User: The target is a Macro domain-containing protein, with the sequence: MFIYKTGNILRSKAEYIFNAVNTVGVMGKGLALQIKQKYPDCLKDYEKACRDKRLKPGSVLVTYLVKEKINIVQFPTKAHWRDPSKYEYIEEGLKSFVIFLKNHNIQNVTIAIPKLGCGNGKLEWKQVLALIKQYLSEFDTIVFEIYGEDV

The starting minibinder is: MLEIVQLGRMAVSKEVAEALEELVEYGFSASISSYYEDGKTKYLLLQIKKEGKDEVLKEATIPFDAKEKAYEEAAEFLNKILEEAKQ

The predicted pose of the binder on its target:
């Protein structure tokens, strides 16, 4: 089920929050900087995955912070923060996240998703939303809180 | 034998979930991360820090070739830290 919301995604009570990241290993501005500030314990594993060349566009890193009881989905929308995003990065990343949901039998949760790749990444939201709905609509027990317009 | 439970709505083995939660009760900050590529989990990353500290005290990167073996190795790693903390 898709719910469209406004405001700060970090005020969501979702069990999962997506973070649009690069694969250089820098959370320097925007949502990524706010996540670094609010959930700093997710930074070291993201940095390690980047240093080790394991996190790249089309892959995802899902980090559960045991004390905070929240999952941060590190979702690469760029190879480097200077580069544009590509729809292929969004599509392949969503495929990877679908397999995460199935492999872990994730049910009865809320997942918060921002406008992936649309800010500095320059992707058109309508096209990105279509990809999100294409891959995530099969999950009957999951509420996807979309921080963007229904277009 | 392998019992899967929901830890923060992430499915892990019961032994891993219990060890992570107990480590937090002993004043650690703990995270478990799953790396996904090509439609499958490639590895788990576990990181243990003292609460409020930036430095990682212990970490393990565990290949996820077989789910049962990966969670068994993860539980051994976490339980060793927990045993030392109870000394």
């Amino acid at each position: 089920m898709f719910i469209y919301k406004t405001g700060n995604i970090l005020r969501s009570k979702a069990e999962y929050i997506f973070n649009a990241v690069n694969t250089v290993g820098v959370m320097g501005k925007g949502l990524a900087l706010q996540i670094k500030q609010k959930y700093p314990d997710c930074l070291k594993d993201y940095e390690k995955a980047c240093r080790d060349k394991r996190l790249k566009p089309g892959s995802v890193l899902v980090t559960y912070l045991v004390k905070e009881k929240i999952n941060i989905v590190q979702f690469p929308t760029k190879a480097h923060w200077r580069d544009p995003s590509k729809y292929e990065y969004i599509e392949e990343g969503l495929k990877s996240f679908v397999i995460f949901l199935k492999n872990h039998n994730i049910q009865n949760v809320t997942i918060a998703i921002p406008k992936l790749g649309c800010g500095n990444g320059k992707l058109e939201w309508k096209q990105v939303l279509a990809l999100i709905k294409q891959y995530l609509s099969e999950f009957d027990t999951i509420v996807f809180e979309i921080y963007g317009e229904d277009v | 034998m392998l019992e899967i439970v929901q830890l923060g709505r992430m499915a892990v083995s019961k032994e891993v979930a219990e060890a992570l939660e107990e480590l937090v009760e002993y004043g650690f900050s703990a995270s478990i991360s799953s790396y996904y590529e090509d439609g499958k989990t490639k590895y788990l990353l576990l990181q243990i820090k003292k609460e409020g500290k930036d430095e990682v005290l212990k970490e393990a990167t565990i290949p996820f070739d077989a789910k049962e073996k990966a969670y068994e190795e993860a539980a051994e790693f976490l339980n060793k830290i927990l045993e030392e903390a109870k000394q």

All structures and binding outcomes here are computed predictions, with no experiment behind them.

Does the binder substitution S34V improve binding to the target?

Model: Yes, it is a predicted improvement, and this mutant becomes the working design. Valine keeps the backbone hydrogen bond from binder strand 3 to target V62 and adds packing against target H104. Its nonpolar side chain and preference for strands may both help. Elsewhere, binder Q6, M10 and S31 gain contacts with target H104, V62 and D45, respectively.

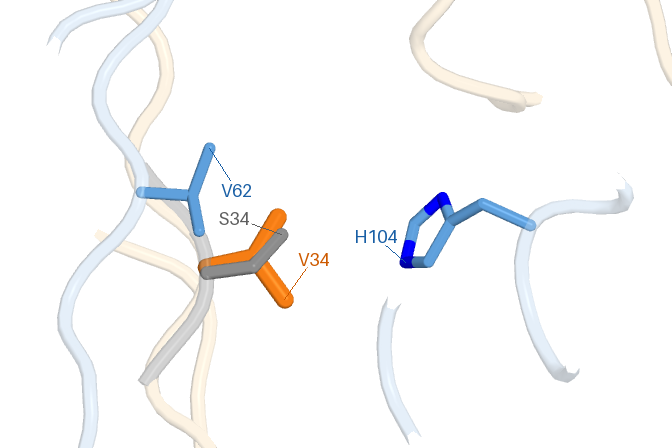
S34V beside target V62 and H104, with the old side chain gray, the new one orange and target residues blue. Dashes in these pictures mark polar contacts in a single prediction; the discussion ignores those that don't recur across predictions.

User: Would you classify S29E as affinity-enhancing, affinity-reducing or neutral?

Model: Neutral, as modelled, so the working design stands. S29, in binder strand 3, only grazes target D41. Glutamate forms a salt bridge with target K67 but brings its negative charge near D41, so attraction and repulsion may cancel.

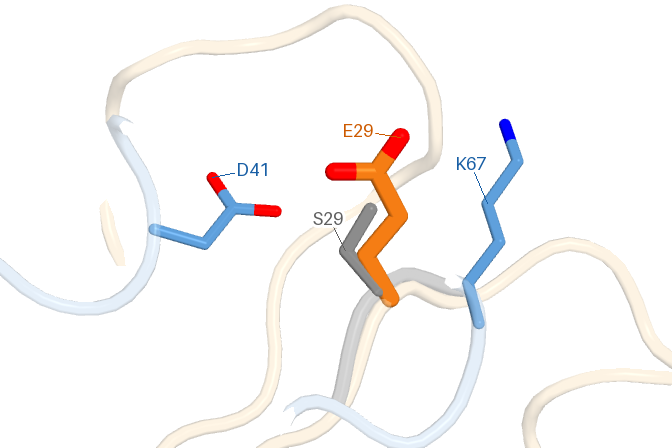
S29E with target D41 and K67.

User: What verdict would you give T41I+D54Q?

Model: Very favourable: predicted binding rises greatly, and both substitutions join the working design. Binder position 41, in strand 4, has no lasting target contact before or after, and loop position 54 only brushes target K44 either way. Binder Y43 gains a hydrogen bond to the target's R54 backbone, while binder Q47 and K49 gain contacts with K44. The benefit may be indirect, and neither substitution can be credited alone.

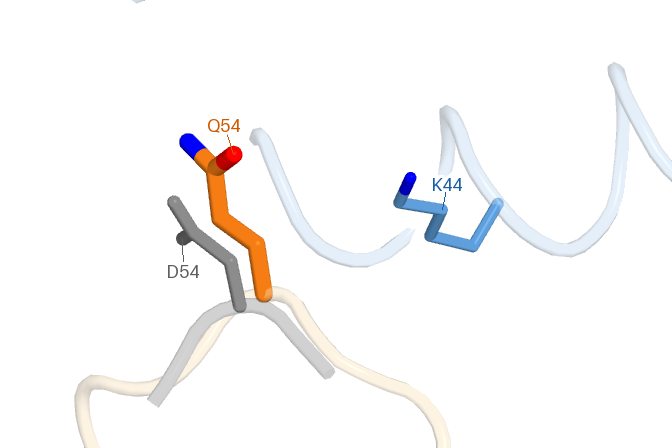
D54Q near target K44.

User: On this background, is S29E predicted to bind more strongly?

Model: No, it is predicted to bind more weakly. Glutamate again pairs with target K67 while sitting near target D41. This time binder E51 loses its packing against K67, and binder K49 against target K44. The charge trade seems to offer no net benefit, and here it may also unsettle neighbours.

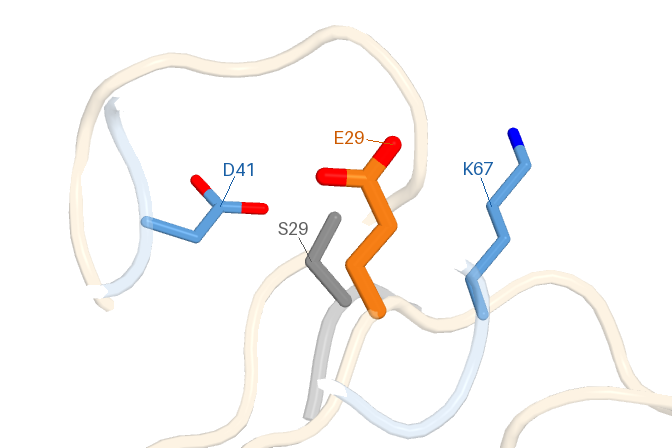
S29E alongside target D41 and K67.

User: How does I32V+K50F affect the thermodynamic favourability of binding?

Model: It goes down steeply in the prediction. In binder strand 3, valine keeps the backbone hydrogen bond to target Y64 but loses isoleucine's packing against that residue. Binder position 50, in strand 4, makes no consistent target contact with either side chain. This pair alone cannot show which substitution is responsible.

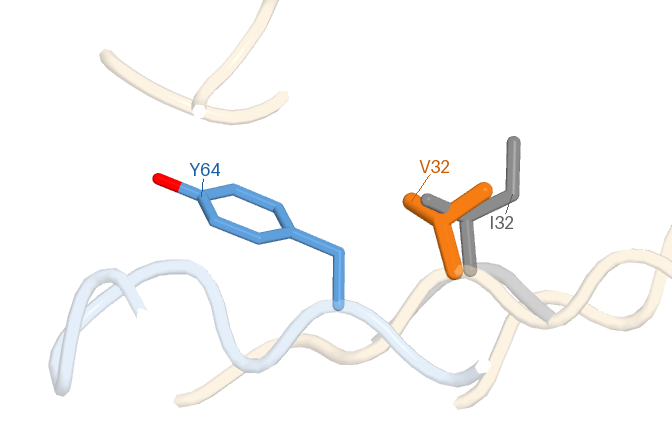
I32V beside target Y64.

User: True or false: compared with the working design, A11P+S29E changes binding very little.

Model: False; predicted binding deteriorates sharply. In binder strand 2, proline rests against target H104 and I106 but loses alanine's backbone hydrogen bond to H104, plausibly because it has no amide hydrogen. Binder E29 again lies near target D41 and K67. Their separate shares of the loss are uncertain.

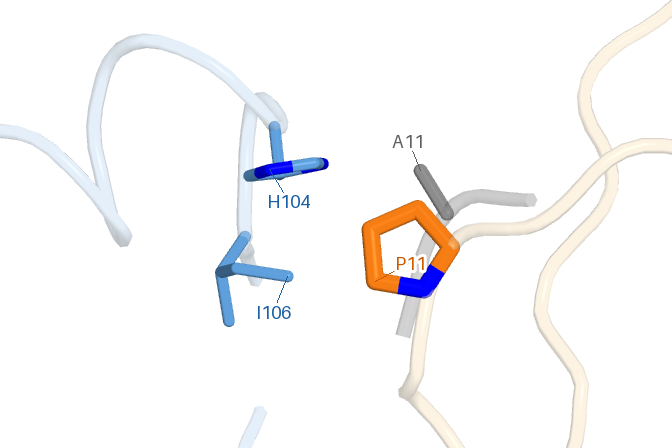
A11P with target H104 and I106.

User: Is I32V by itself an improvement?

Model: No, it is a large predicted regression, even without K50F. The backbone bond to target Y64 survives, but the packing against it disappears again, and binder V24, Y35 and Y43 each lose a contact. Isoleucine's extra carbon may help seat the strand against the target.

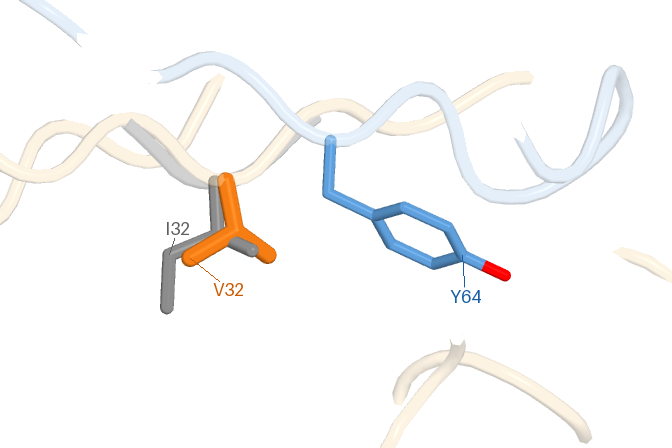
I32V next to target Y64.

User: Is E51D affinity-enhancing, affinity-reducing or neutral?

Model: It is predicted to be neutral, and the working design keeps E51. Both acids reach from this binder loop to touch target K67 and form a salt bridge, suggesting that side-chain length matters little here.

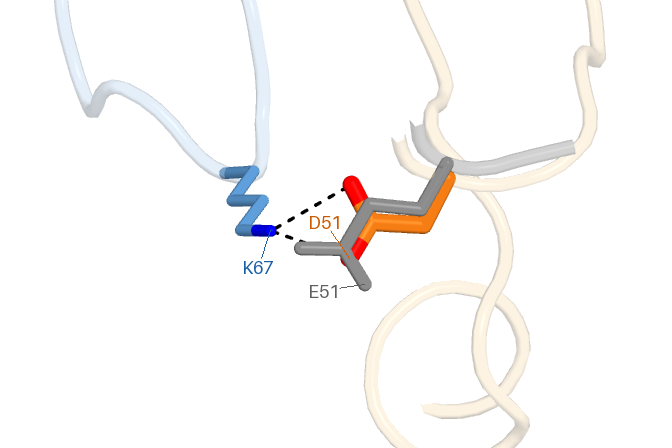
E51D with target K67.

User: What is your verdict on M10F?

Model: Unfavourable; computed binding goes down. M10, in binder strand 2, lies against target V62 and Y64. Phenylalanine keeps Y64 but trades V62 for target F100, and binder G8 loses its backbone hydrogen bond to target N71. A rigid ring may fit this nonpolar patch less well than flexible methionine.

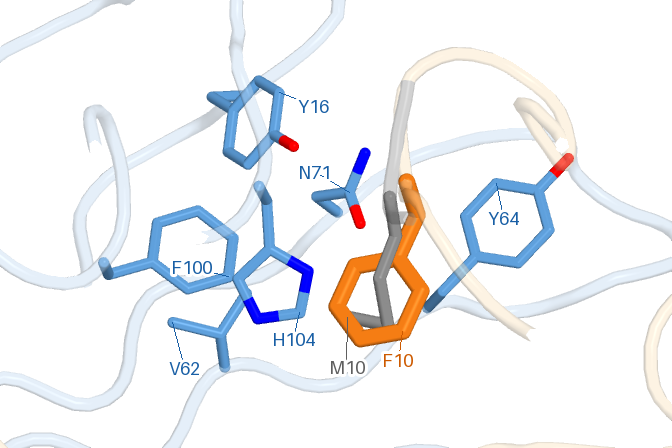
M10F among target Y16, V62, Y64, N71, F100 and H104.

User: Is the Y35W mutant expected to bind more strongly?

Model: No, it is expected to bind far more weakly. Y35, in binder strand 3, nestles among target R54, L55, S59, V60 and L61, hydrogen bonding to S59 and the K56 backbone. Tryptophan engages only R54, through packing and a backbone hydrogen bond. It lacks tyrosine's hydroxyl and is probably too bulky for this site.

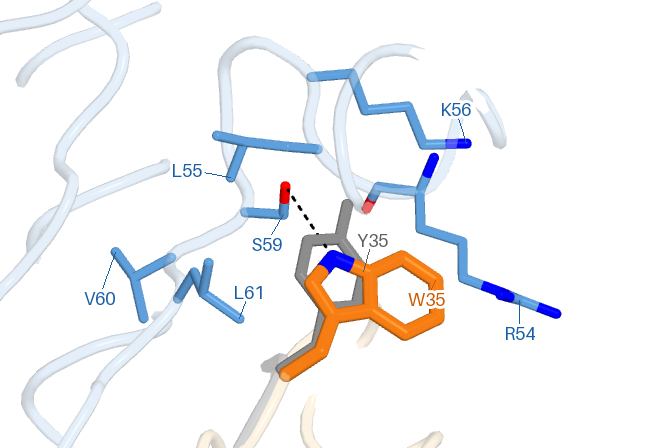
Y35W among target R54, L55, K56, S59, V60 and L61.

User: What happens to the favourability of binding with Y43D?

Model: It is predicted to fall a long way. Y43, in binder strand 4, leans on target R54 and hydrogen bonds to its backbone. Aspartate stays in contact but replaces that bond with a salt bridge. Binder Y35 also loses contacts with target L55, S59 and L61, suggesting that one tyrosine helps position the other.

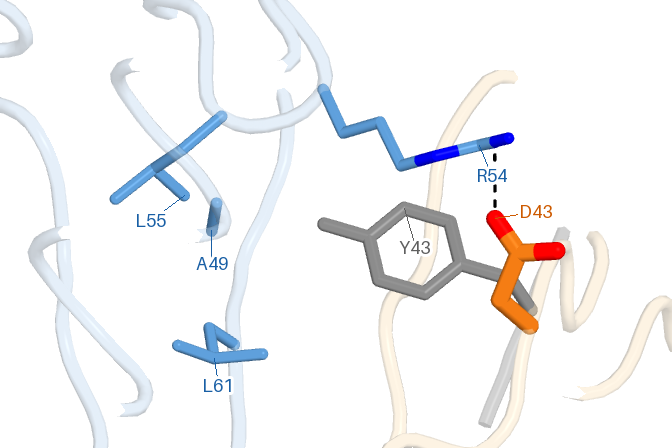
Y43D with target A49, R54, L55 and L61.

User: True or false: A11P+I32V makes little difference to binding.

Model: False; modelled binding is much worse. Binder P11 again gains contact with target I106 and loses the hydrogen bond to target H104. Binder V32 keeps both its bond and its packing with target Y64 this time, so that contact does not guarantee a good fit. Since I32V alone is very costly, proline's own effect remains unresolved.

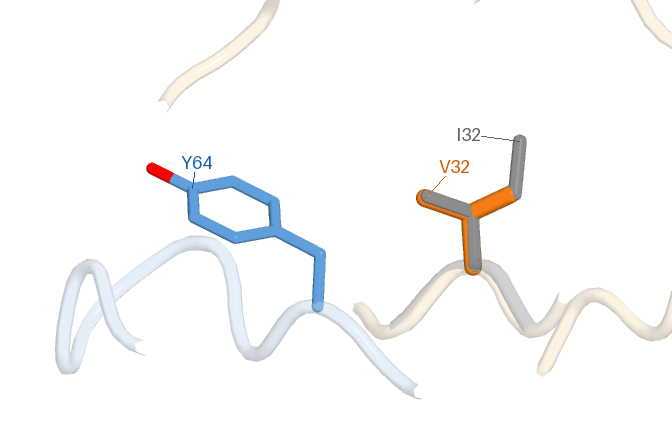
I32V and target Y64.

User: Does E37P represent an improvement?

Model: No, the prediction is a major regression. E37, in binder strand 3, rests against target S59, whereas proline only skims target R54 and S59. Binder Y43 and Q47 lose hydrogen bonds to the target backbone at R54 and K44. Proline's constrained backbone may distort the strand and shift its neighbours.

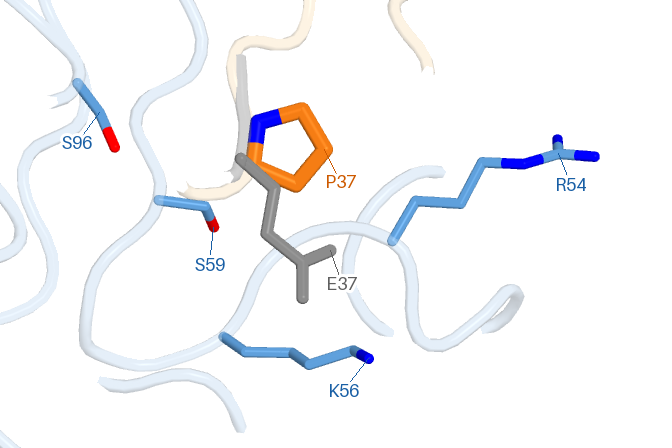
E37P with target R54, K56, S59 and S96.

User: How would you classify the effect of Y43E on affinity?

Model: Strongly affinity-reducing, as computed. Like aspartate, glutamate forms a salt bridge with target R54 but loses the bond to its backbone, and binder Y35 again loses contacts with target L55 and S59. Complementary charge at either length seems a poor replacement for tyrosine.

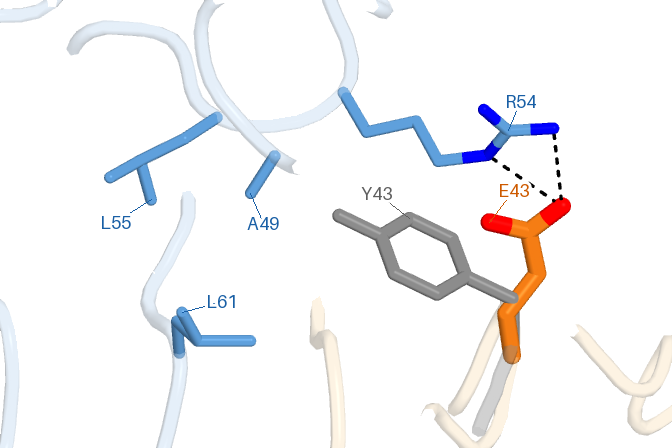
Y43E with target A49, R54, L55 and L61.

User: What verdict does A30L get?

Model: Very unfavourable; predicted binding drops sharply. In binder strand 3, both residues touch target V66 and pair with its backbone, so the local contacts do not explain the drop. Binder V24, Y43 and Q47 each lose a contact, which may mean that the larger side chain displaces the binder.

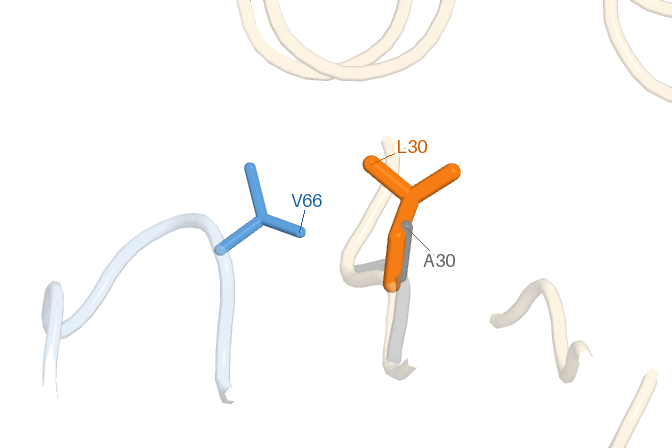
A30L beside target V66.

User: Is D38Q+Q47L predicted to bind more strongly?

Model: No, its predicted binding is far weaker. Binder loop position 38 only grazes target S96 either way. In binder strand 4, leucine still touches target K44 and D45 but cannot make glutamine's hydrogen bonds to their backbones. That is a plausible cause, although neither substitution appears alone.

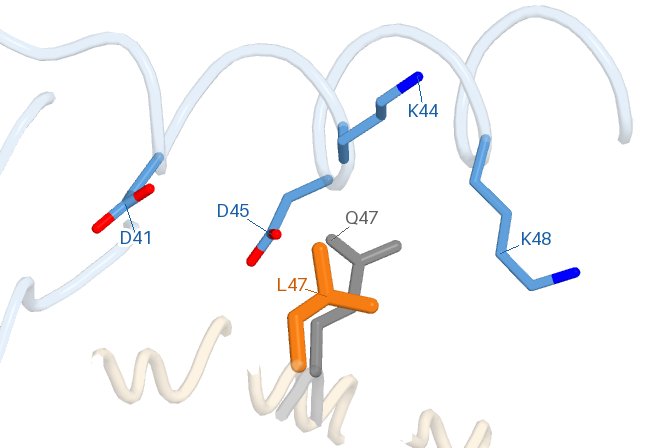
Q47L with target D41, K44, D45 and K48.

User: How is the favourability of binding affected by V34Y?

Model: It goes down in the model. Binder V34 pairs with the backbone of target V62, though in the current working design it no longer packs against target H104. Tyrosine keeps the pairing and reaches H104, but binder Q6 loses its bond there, and binder M10 moves from target V62 and Y64 to F100 and H104. The ring may crowd its neighbours.

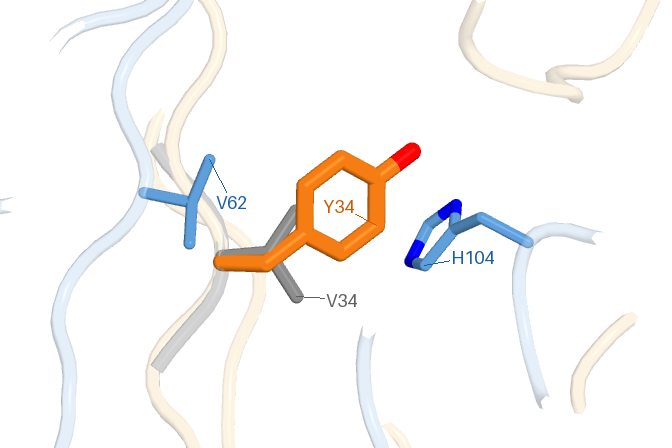
V34Y beside target V62 and H104.

User: True or false: Q6R+A30S leaves binding nearly unchanged.

Model: False; computed binding deteriorates greatly. In binder strand 1, arginine keeps glutamine's hydrogen bond to the target's H104 backbone and adds contacts with target N105. Binder S30 retains backbone pairing with target V66 but loses alanine's packing. A polar group may suit that nonpolar spot poorly, though the two effects cannot be separated.

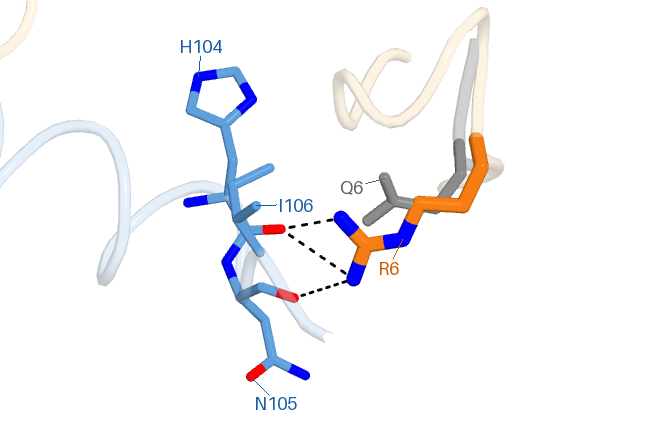
Q6R with target H104, N105 and I106.

User: Does S31A+L45F improve binding?

Model: No, it is a predicted regression. In binder strand 3, alanine lacks the hydroxyl of S31 and loses the hydrogen bond to target D45. In strand 4, phenylalanine keeps leucine's contact with D45 but loses target K48. Either loss could contribute.

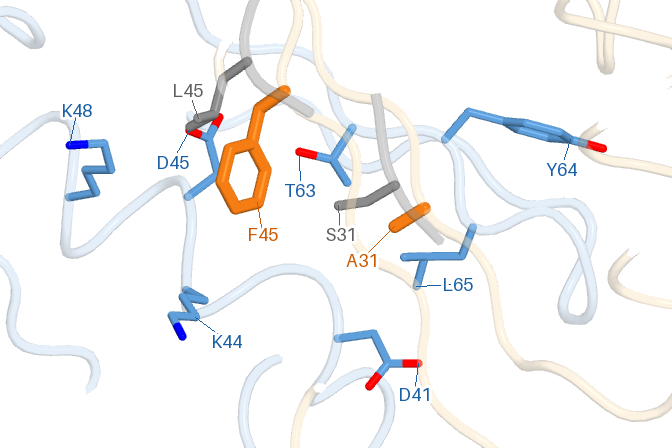
S31A and L45F with target D41, K44, D45, K48, T63, Y64 and L65.

User: Which design is best overall?

Model: The working design, S34V+T41I+D54Q, is predicted to bind far better than the starting one, with a confidently modelled interface. Its sequence is: MLEIVQLGRMAVSKEVAEALEELVEYGFSASISVYYEDGKIKYLLLQIKKEGKQEVLKEATIPFDAKEKAYEEAAEFLNKILEEAKQ

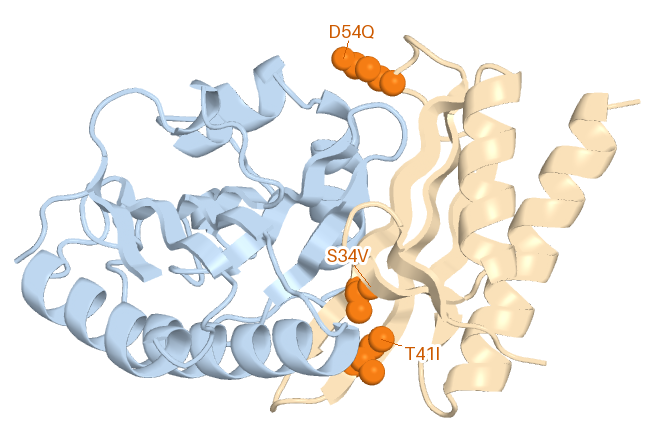
The final complex, with the target pale blue, the binder pale orange and the side chains of S34V, T41I and D54Q as orange spheres.

User: What does this target want from a binder?

Model: The predictions favour a strand that pairs with the target's own, with binder positions 30, 32, 34 and 36 bonding to the backbones of target V66, Y64, V62 and V60. Side-chain size appears to matter along it: alanine is preferred at 30, isoleucine at 32 and valine at 34, with flexible methionine at binder position 10 covering target V62 and Y64.

They also favour tyrosines at binder positions 35 and 43, around target R54 to L61, while binder Y36 contacts the target helix bearing F100 and H104. Against target D41, K44 and D45, the best design uses polar S31, S33, Q47 and K49, and either acid at binder position 51 suits target K67. Binder I41 and Q54 are supported only as a pair.

The predictions disfavour the bulkier replacements at binder positions 10, 30, 34 and 35, a shorter side chain at 32, acids at 43 and proline at 37. Glutamate at 29 brings no benefit, and proline at 11 is suspect, though seen only in combinations. Overall, they favour preserving close fit and hydrogen bonds to the target's backbone over adding bulk or another salt bridge.